Mutating a nanobody against a Micrococcaceae acylphosphatase

The starting design was a nanobody (VHH) sitting against a largely helical patch of a Micrococcaceae acylphosphatase. Nothing here was made or tested; structures and outcomes alike were computed.

Target: MGFSRRLRDSGRDNPGWENSVRDNGDIRLSARVFGVVQGVGFRFWTMGKADELALKGVVKNLDDGSVSIEAEGPEQQVQKLLDWLRSENAPGRVERVEETISAADGSFRDFRAR

Starting nanobody: EVQLVESGGGLVQPGGSLTLSCAASGFTISGYFLAWYRQAPGKKRELVAGITRSGSTDYADSVKGRFTISRDNAKNSVYLQMNSLRAEDTAVYYCAAGRSYGPPGEDGFGYWGQGTLVTVSS

Predicted structure:
Amino acid sequence: MGFSRRLRDSGRDNPGWENSVRDNGDIRLSARVFGVVQGVGFRFWTMGKADELALKGVVKNLDDGSVSIEAEGPEQQVQKLLDWLRSENAPGRVERVEETISAADGSFRDFRAR
Amino acid sequence: EVQLVESGGGLVQPGGSLTLSCAASGFTISGYFLAWYRQAPGKKRELVAGITRSGSTDYADSVKGRFTISRDNAKNSVYLQMNSLRAEDTAVYYCAAGRSYGPPGEDGFGYWGQGTLVTVSS
Repeated sequence: MGFSRRLRDSGRDNPGWENSVRDNGDIRLSARVFGVVQGVGFRFWTMGKADELALKGVVKNLDDGSVSIEAEGPEQQVQKLLDWLRSENAPGRVERVEETISAADGSFRDFRAR
Repeated sequence: EVQLVESGGGLVQPGGSLTLSCAASGFTISGYFLAWYRQAPGKKRELVAGITRSGSTDYADSVKGRFTISRDNAKNSVYLQMNSLRAEDTAVYYCAAGRSYGPPGEDGFGYWGQGTLVTVSS
């Protein structure tokens, strides 16, 4: 086949797998959340928001008082989680969110608090 | 009428165990996230344990490893198993149910029980 896709243009040029949105559209958010964000139910509400958005991953308290979030799913749903974290509806008082976006690797089966 | 009714509170010695139950009527809990809160005298109400619609759980650090929240959608009930009880666990315990994770904290719960007293004392 002379039109072997570049991973660059579609990766899998045959029409069937170009429509595998979940395979190609899932991203991973790695976020650190700073502020008054421990001891205020932040993990529970984040876990619940992620569940509502059908995201997989983990939220956990870190020793420096920040919260770590790893979340995987469709880009639109991940963006909704990020928007929520920066909104007035986030639990506690979020002062700063540092985030990195990468490709999802499928390592999570559910969303948990730790 | 919509109700959440807690039961199972009482007097227990330190190191003991209790199971709290919360029965819902007038609605079905399957579409709701559920939580237990407690309020000790002179303190603000605090989240003790929560469980999502899909069954994921989280706990206050002070009770982690000692308390377990569970839900039984078929019995329309949520439970709190409390083990290794301590004097500082003395409080009125409230069951709560909510539907949306938009407003955080207590404002996110639309239904609350009346509370059941747990006293941990020698």

Numbering is sequential along each chain, without an antibody scheme. The binder's Phe33, Leu47, Tyr101, Pro104 and Phe109 gathered around the target's aromatic pair, Phe44 and Trp45. In CDR2, Thr52 and Ser56 rested on target Met47, and Ser54 hydrogen-bonded to target Asp51. Binder Asp58 and Asp61 formed salt bridges with target Arg43.

1. When it came to Thr52His/Gly102His, predicted binding got far worse. Thr52 had leaned on target Met47, while Gly102 in CDR3 had grazed target Trp84 and Asn89. The variant could not be placed reliably, so crowding by the histidine rings is only a guess. The starting design remained the current lead.

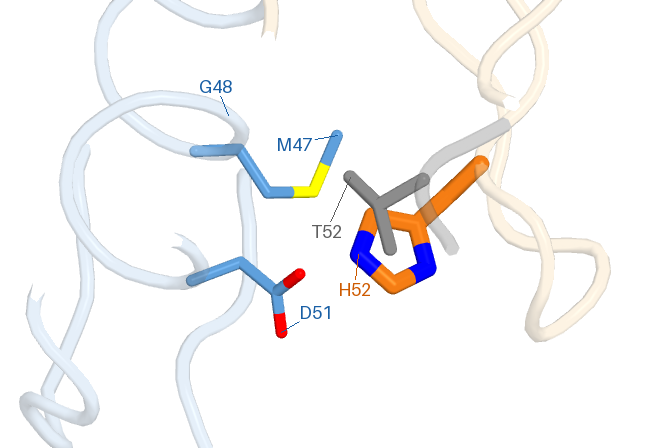
Thr52His, with the old side chain gray, the new one orange, and target Met47, Gly48 and Asp51 blue. These views use one predicted model apiece and draw its polar contacts as dashes; some don't hold up in repeat predictions, and the text doesn't count them.

2. Grafting Ser56Tyr/Gly105Trp onto the current lead loosened its modelled grip. Tyr56 reached target Asp110 and Arg112 but gave up serine's contact with Met47 and hydrogen bond to the Phe111 backbone, apparently a poor trade. Trp105 in CDR3 found no lasting partner.

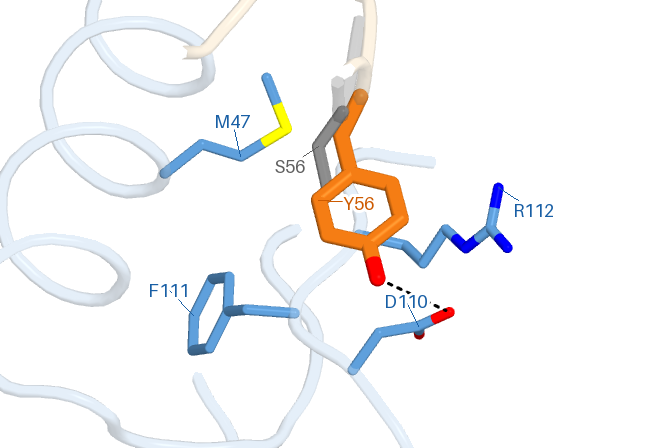
Ser56Tyr beside target Met47, Asp110, Phe111 and Arg112.

3. Basically, Arg53Tyr/Asp58Ile/Phe109Tyr pushed predicted binding sharply downward. Ile58 still touched target Arg43 and Phe44, but a hydrocarbon cannot supply aspartate's salt bridge or hydrogen bond. Tyr53 made no stable contact, Tyr109 left target Trp45 for Asn89, and the pose shifted.

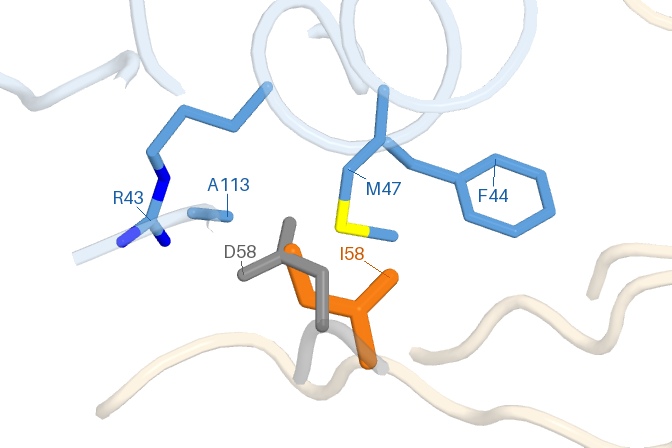
Asp58Ile with target Arg43, Phe44, Met47 and Ala113.

4. With Thr57Met/Ser100Ile, computed binding got worse. Met57 stayed marginal, like the threonine. Ile100 in CDR3 settled against target Trp45, Gly48 and Lys49, but binder Phe33 and Tyr101 both lost Trp45, suggesting that the new packing came at its neighbours' expense.

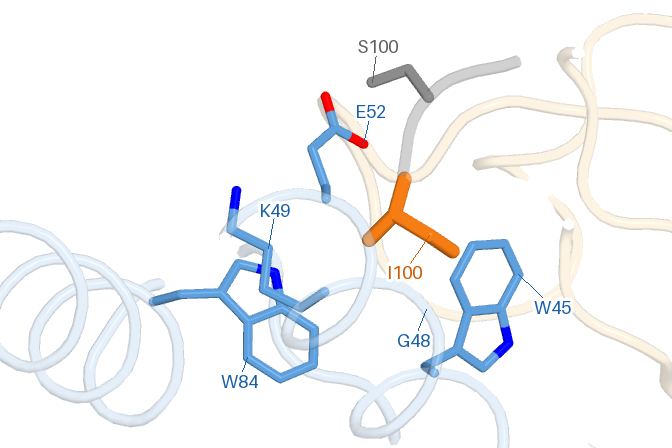
Ser100Ile among target Trp45, Gly48, Lys49, Glu52 and Trp84.

5. Adding Phe33Ile/Gly50Ile/Gly108Phe greatly weakened the predicted grip. Ile50 and Phe108 picked up target Phe44 and Trp45 respectively, while position 33 in CDR1 lost both. Binder Asp58 also lost its hydrogen bond to the target's Phe44 backbone, so the added bulk may have unseated CDR2.

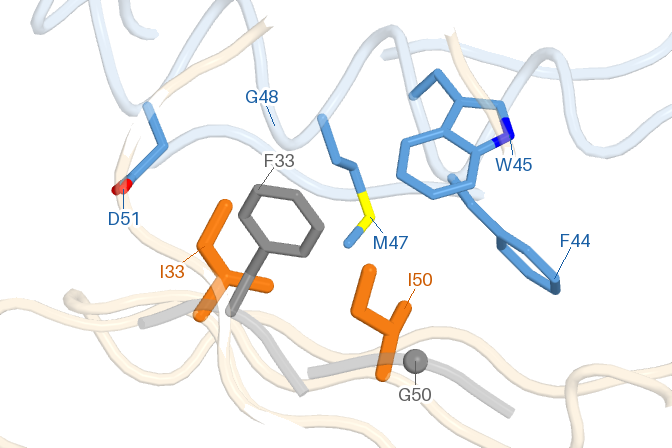
Phe33Ile and Gly50Ile near target Phe44, Trp45, Met47 and Gly48.

6. Tyr101Phe/Gly105His pushed expected binding downward. Without its hydroxyl, the CDR3 ring kept target Trp45 and Gly48 but lost Lys49 and Glu52. His105 held no steady contact where glycine had brushed target Trp45. Either mutation could have been responsible.

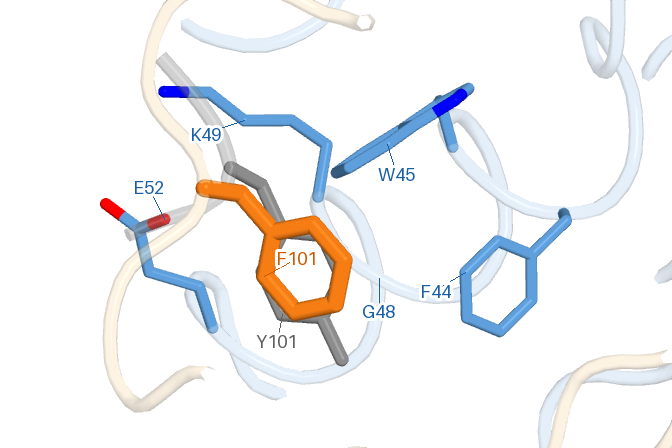
Tyr101Phe with target Phe44, Trp45, Gly48, Lys49 and Glu52.

7. As for Leu34Asn/Arg53Lys/Ser54Tyr, predicted binding got worse. Positions 34 and 53 had little contact before or after. The clearer loss was Ser54's hydrogen bond to target Asp51, which the much longer tyrosine did not reproduce. Nearby, binder Thr52 came off target Met47.

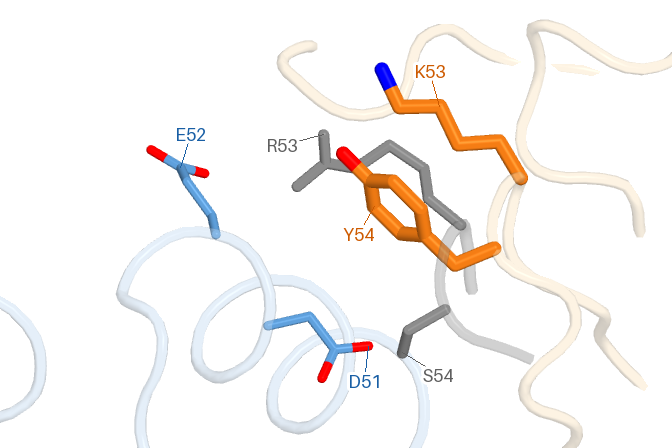
Ser54Tyr and Arg53Lys beside target Asp51 and Glu52.

8. Grafting on Ser54Gly/Gly105Leu loosened the modelled grip severely. Glycine had no hydroxyl to offer target Asp51, and Leu105 only skimmed target Trp45. Binder Phe33 also lost the target's aromatic pair, perhaps because adding one glycine and removing another altered the loops' shapes.

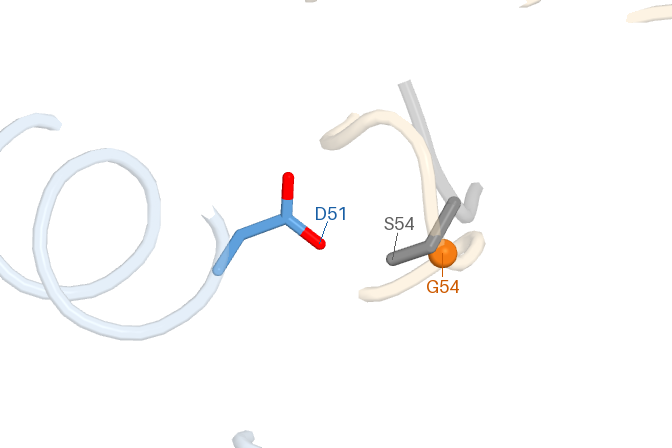
Ser54Gly with target Asp51.

9. Gly50Arg/Gly105Gln drove predicted binding far downward. The glycines had lain at the edges of target Phe44 and Trp45 respectively. A long, charged arginine may not fit at position 50, but no dependable pose emerged to confirm that.

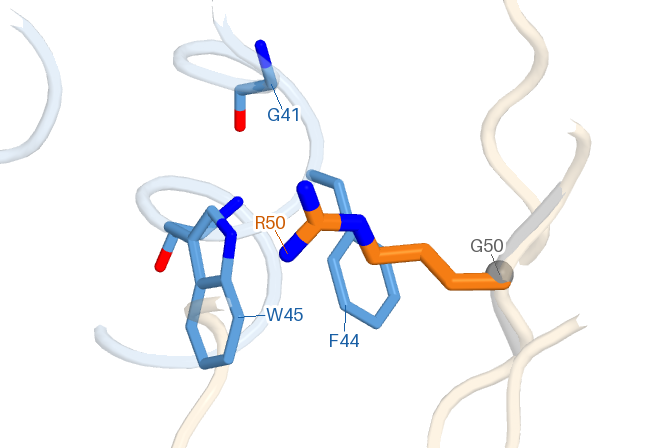
Gly50Arg laid onto the earlier design's pose, with target Gly41, Phe44 and Trp45.

10. Now, when it came to Thr52Ile/Pro103Ser, predicted binding got better. Threonine had rested only on target Met47, whereas isoleucine also reached Phe44, Gly48 and Asp51. Replacing a hydroxyl with more hydrocarbon plausibly suited this greasy stretch of helix. Ser103 had no steady contact, but neighbouring Pro104 gained target Trp84, so both mutations may have contributed. This became the current lead.

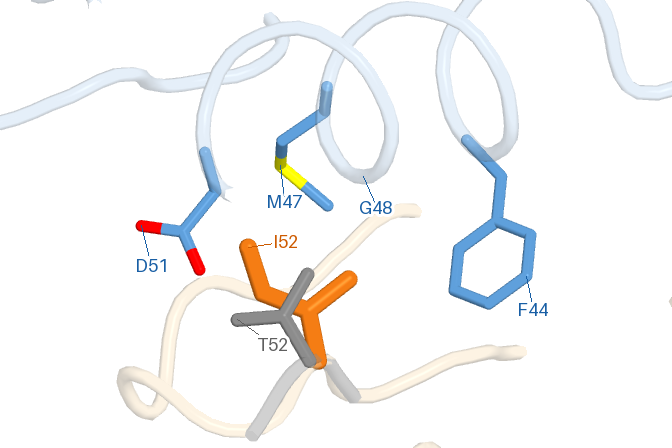
Thr52Ile against target Phe44, Met47, Gly48 and Asp51.

11. Putting Phe33Leu/Asp58Gln onto the current lead greatly loosened its computed grip. Leu33 kept the target's aromatic pair. Neutral Gln58, however, lost the salt bridge to target Arg43 and the hydrogen bond to the Phe44 backbone, and binder Tyr59's backbone let go of Arg43. Polarity alone seemed insufficient at position 58.

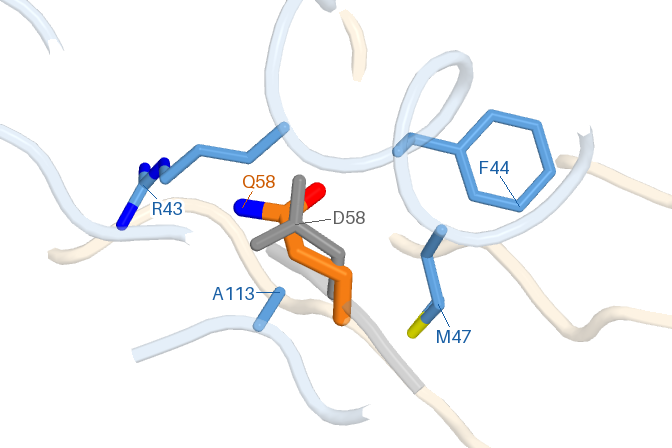
Asp58Gln with target Arg43, Phe44, Met47 and Ala113.

12. Basically, Phe33Ile/Leu34Lys/Asp58Gly sent predicted binding steeply downward. Ile33 retained target Phe44 and Trp45, and Lys34 remained peripheral. Gly58 surrendered aspartate's polar bonds, and binder Tyr59 again lost target Arg43, pointing once more to the carboxylate as an anchor.

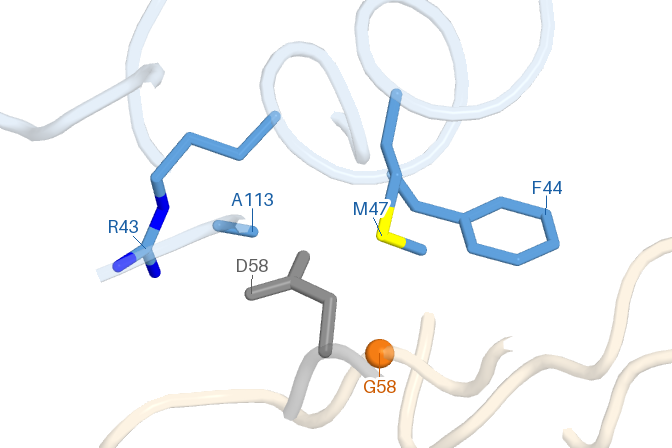
Asp58Gly with target Arg43, Phe44, Met47 and Ala113.

13. With Ser56Asn/Tyr101Phe, modelled binding got better. Asn56 preserved serine's contacts with target Met47 and Phe111, and the longer amide side chain added a hydrogen bond to Asp110. Phe101 lay across target Phe44, Trp45, Gly48 and Lys49, while its backbone bonded to Glu52 and that of binder Gly102 to target Trp84. Tyr101Phe had also appeared in round 6, so the accompanying mutations evidently mattered. Both changes were carried forward.

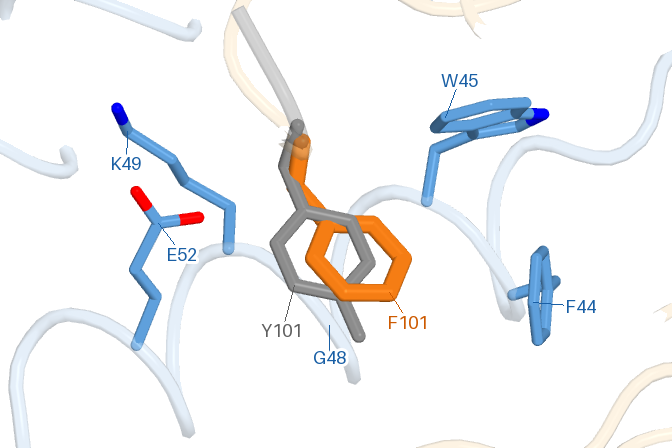
Tyr101Phe among target Phe44, Trp45, Gly48, Lys49 and Glu52.

14. Grafting Ile29Val/Phe33Ala/Gly98Ile onto the current lead improved its predicted grip. Ala33 largely withdrew from the target's aromatic pair, while Ile98 in CDR3 met target Trp45, which glycine had not reached. In the framework, Tyr37 gained a hydrogen bond to target Trp45 and Leu47 reached target Gly41. Removing the ring may have made room for the isoleucine, though neither change was tried alone. Position 29 stayed off the interface. All three mutations were kept.

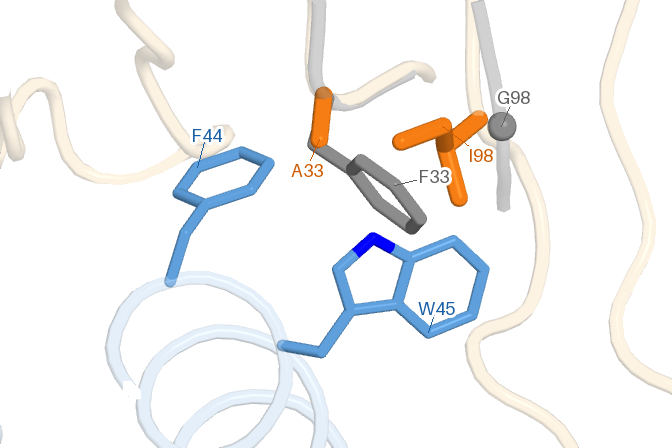
Phe33Ala and Gly98Ile with target Phe44 and Trp45, the old binder laid onto the new pose.

15. Gly50Gln/Gly105Leu pushed computed binding far downward. Gln50 gained a hydrogen bond to the target's Phe44 backbone and contact with Met47, while Leu105 stayed unengaged. But the new framework contacts vanished and binder Ile52 lost target Phe44, consistent with there being little room at position 50.

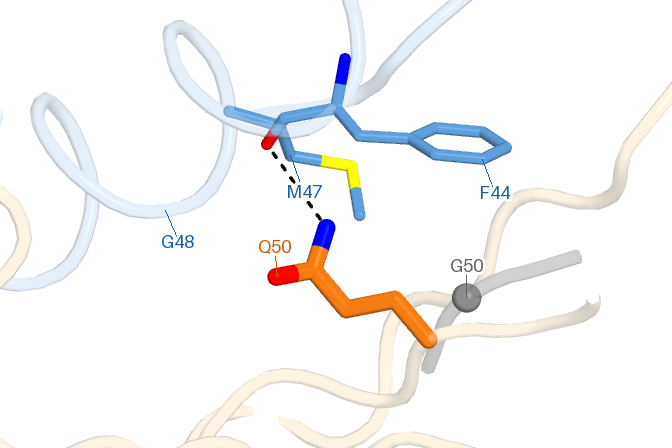
Gly50Gln near target Phe44, Met47 and Gly48.

16. When it came to Asn56Tyr/Phe101Met, predicted binding got worse. Tyr56 still bonded to target Asp110 but, as in round 2, missed the Phe111 backbone. Met101 lost target Lys49 and the backbone bond to Trp84; a flexible chain may cover this helix less well than a flat ring.

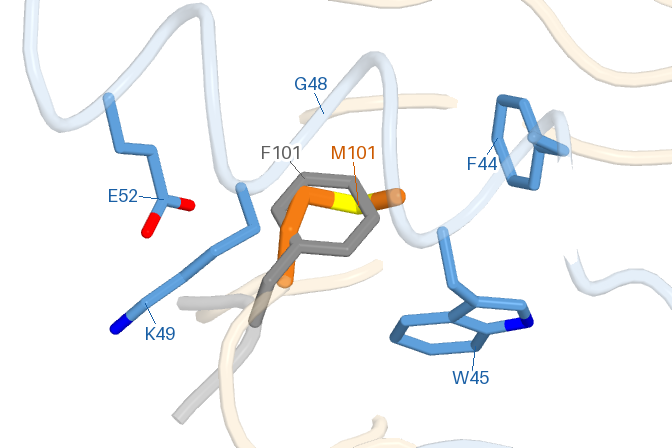
Phe101Met with target Phe44, Trp45, Gly48, Lys49 and Glu52.

17. Adding Glu106Asp/Asp107Glu left the expected grip about unchanged. Both CDR3 swaps conserved charge. Position 106 lost its backbone hydrogen bond to target Asn89 and position 107 its glancing contact there, apparently at little cost. The current lead stayed.

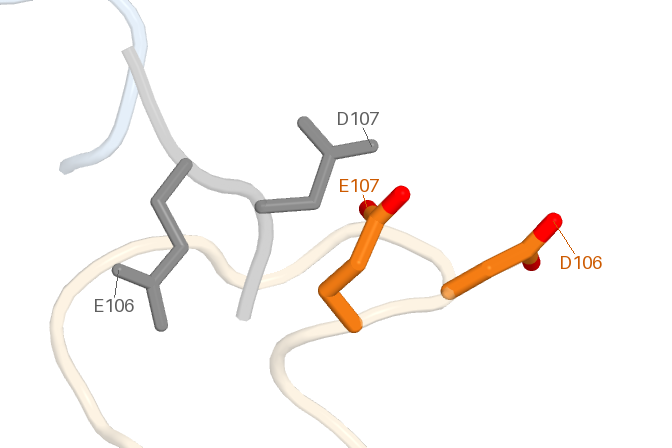
Glu106Asp and Asp107Glu, the old binder laid onto the new pose, with no target residue near enough to draw.

The best design came from round 14 and carried Ile29Val/Phe33Ala/Thr52Ile/Ser56Asn/Gly98Ile/Tyr101Phe/Pro103Ser. It was predicted to bind far better than the start, with a confidently modelled interface.

Final nanobody: EVQLVESGGGLVQPGGSLTLSCAASGFTVSGYALAWYRQAPGKKRELVAGIIRSGNTDYADSVKGRFTISRDNAKNSVYLQMNSLRAEDTAVYYCAAIRSFGSPGEDGFGYWGQGTLVTVSS

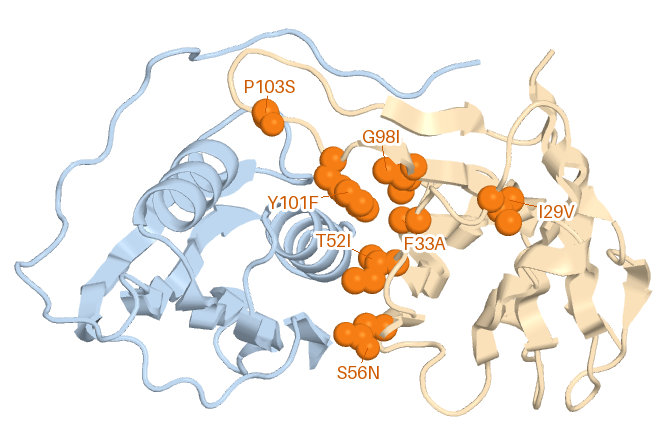
The final complex, target pale blue and binder pale orange, with side chains that differ from the start as orange spheres.

Overall, the predictions favored nonpolar cover for the target's Phe44, Trp45, Met47 and Gly48, supplied by binder Leu47, Ile52, Ile98 and Phe101, with a small Ala33 accompanying Ile98. Around that core they favored well-placed polar groups: Asp58 and Asp61 for target Arg43, a compact Asn56 for target Asp110 and the Phe111 backbone, and Tyr37 for target Trp45. In the final model, the CDR3 backbone also bonded to target Lys49, Glu52, Trp84 and Asn89.

The predictions disfavored variants that replaced binder Asp58, Ser54, Gly50 or Gly105, or put tyrosine at 56. Those mutations always had company, so individual blame is inferred, especially for Gly105, whose scant contacts explained little. Extra bulk tended to fare badly when its new contacts displaced the existing hydrogen bonds and packing.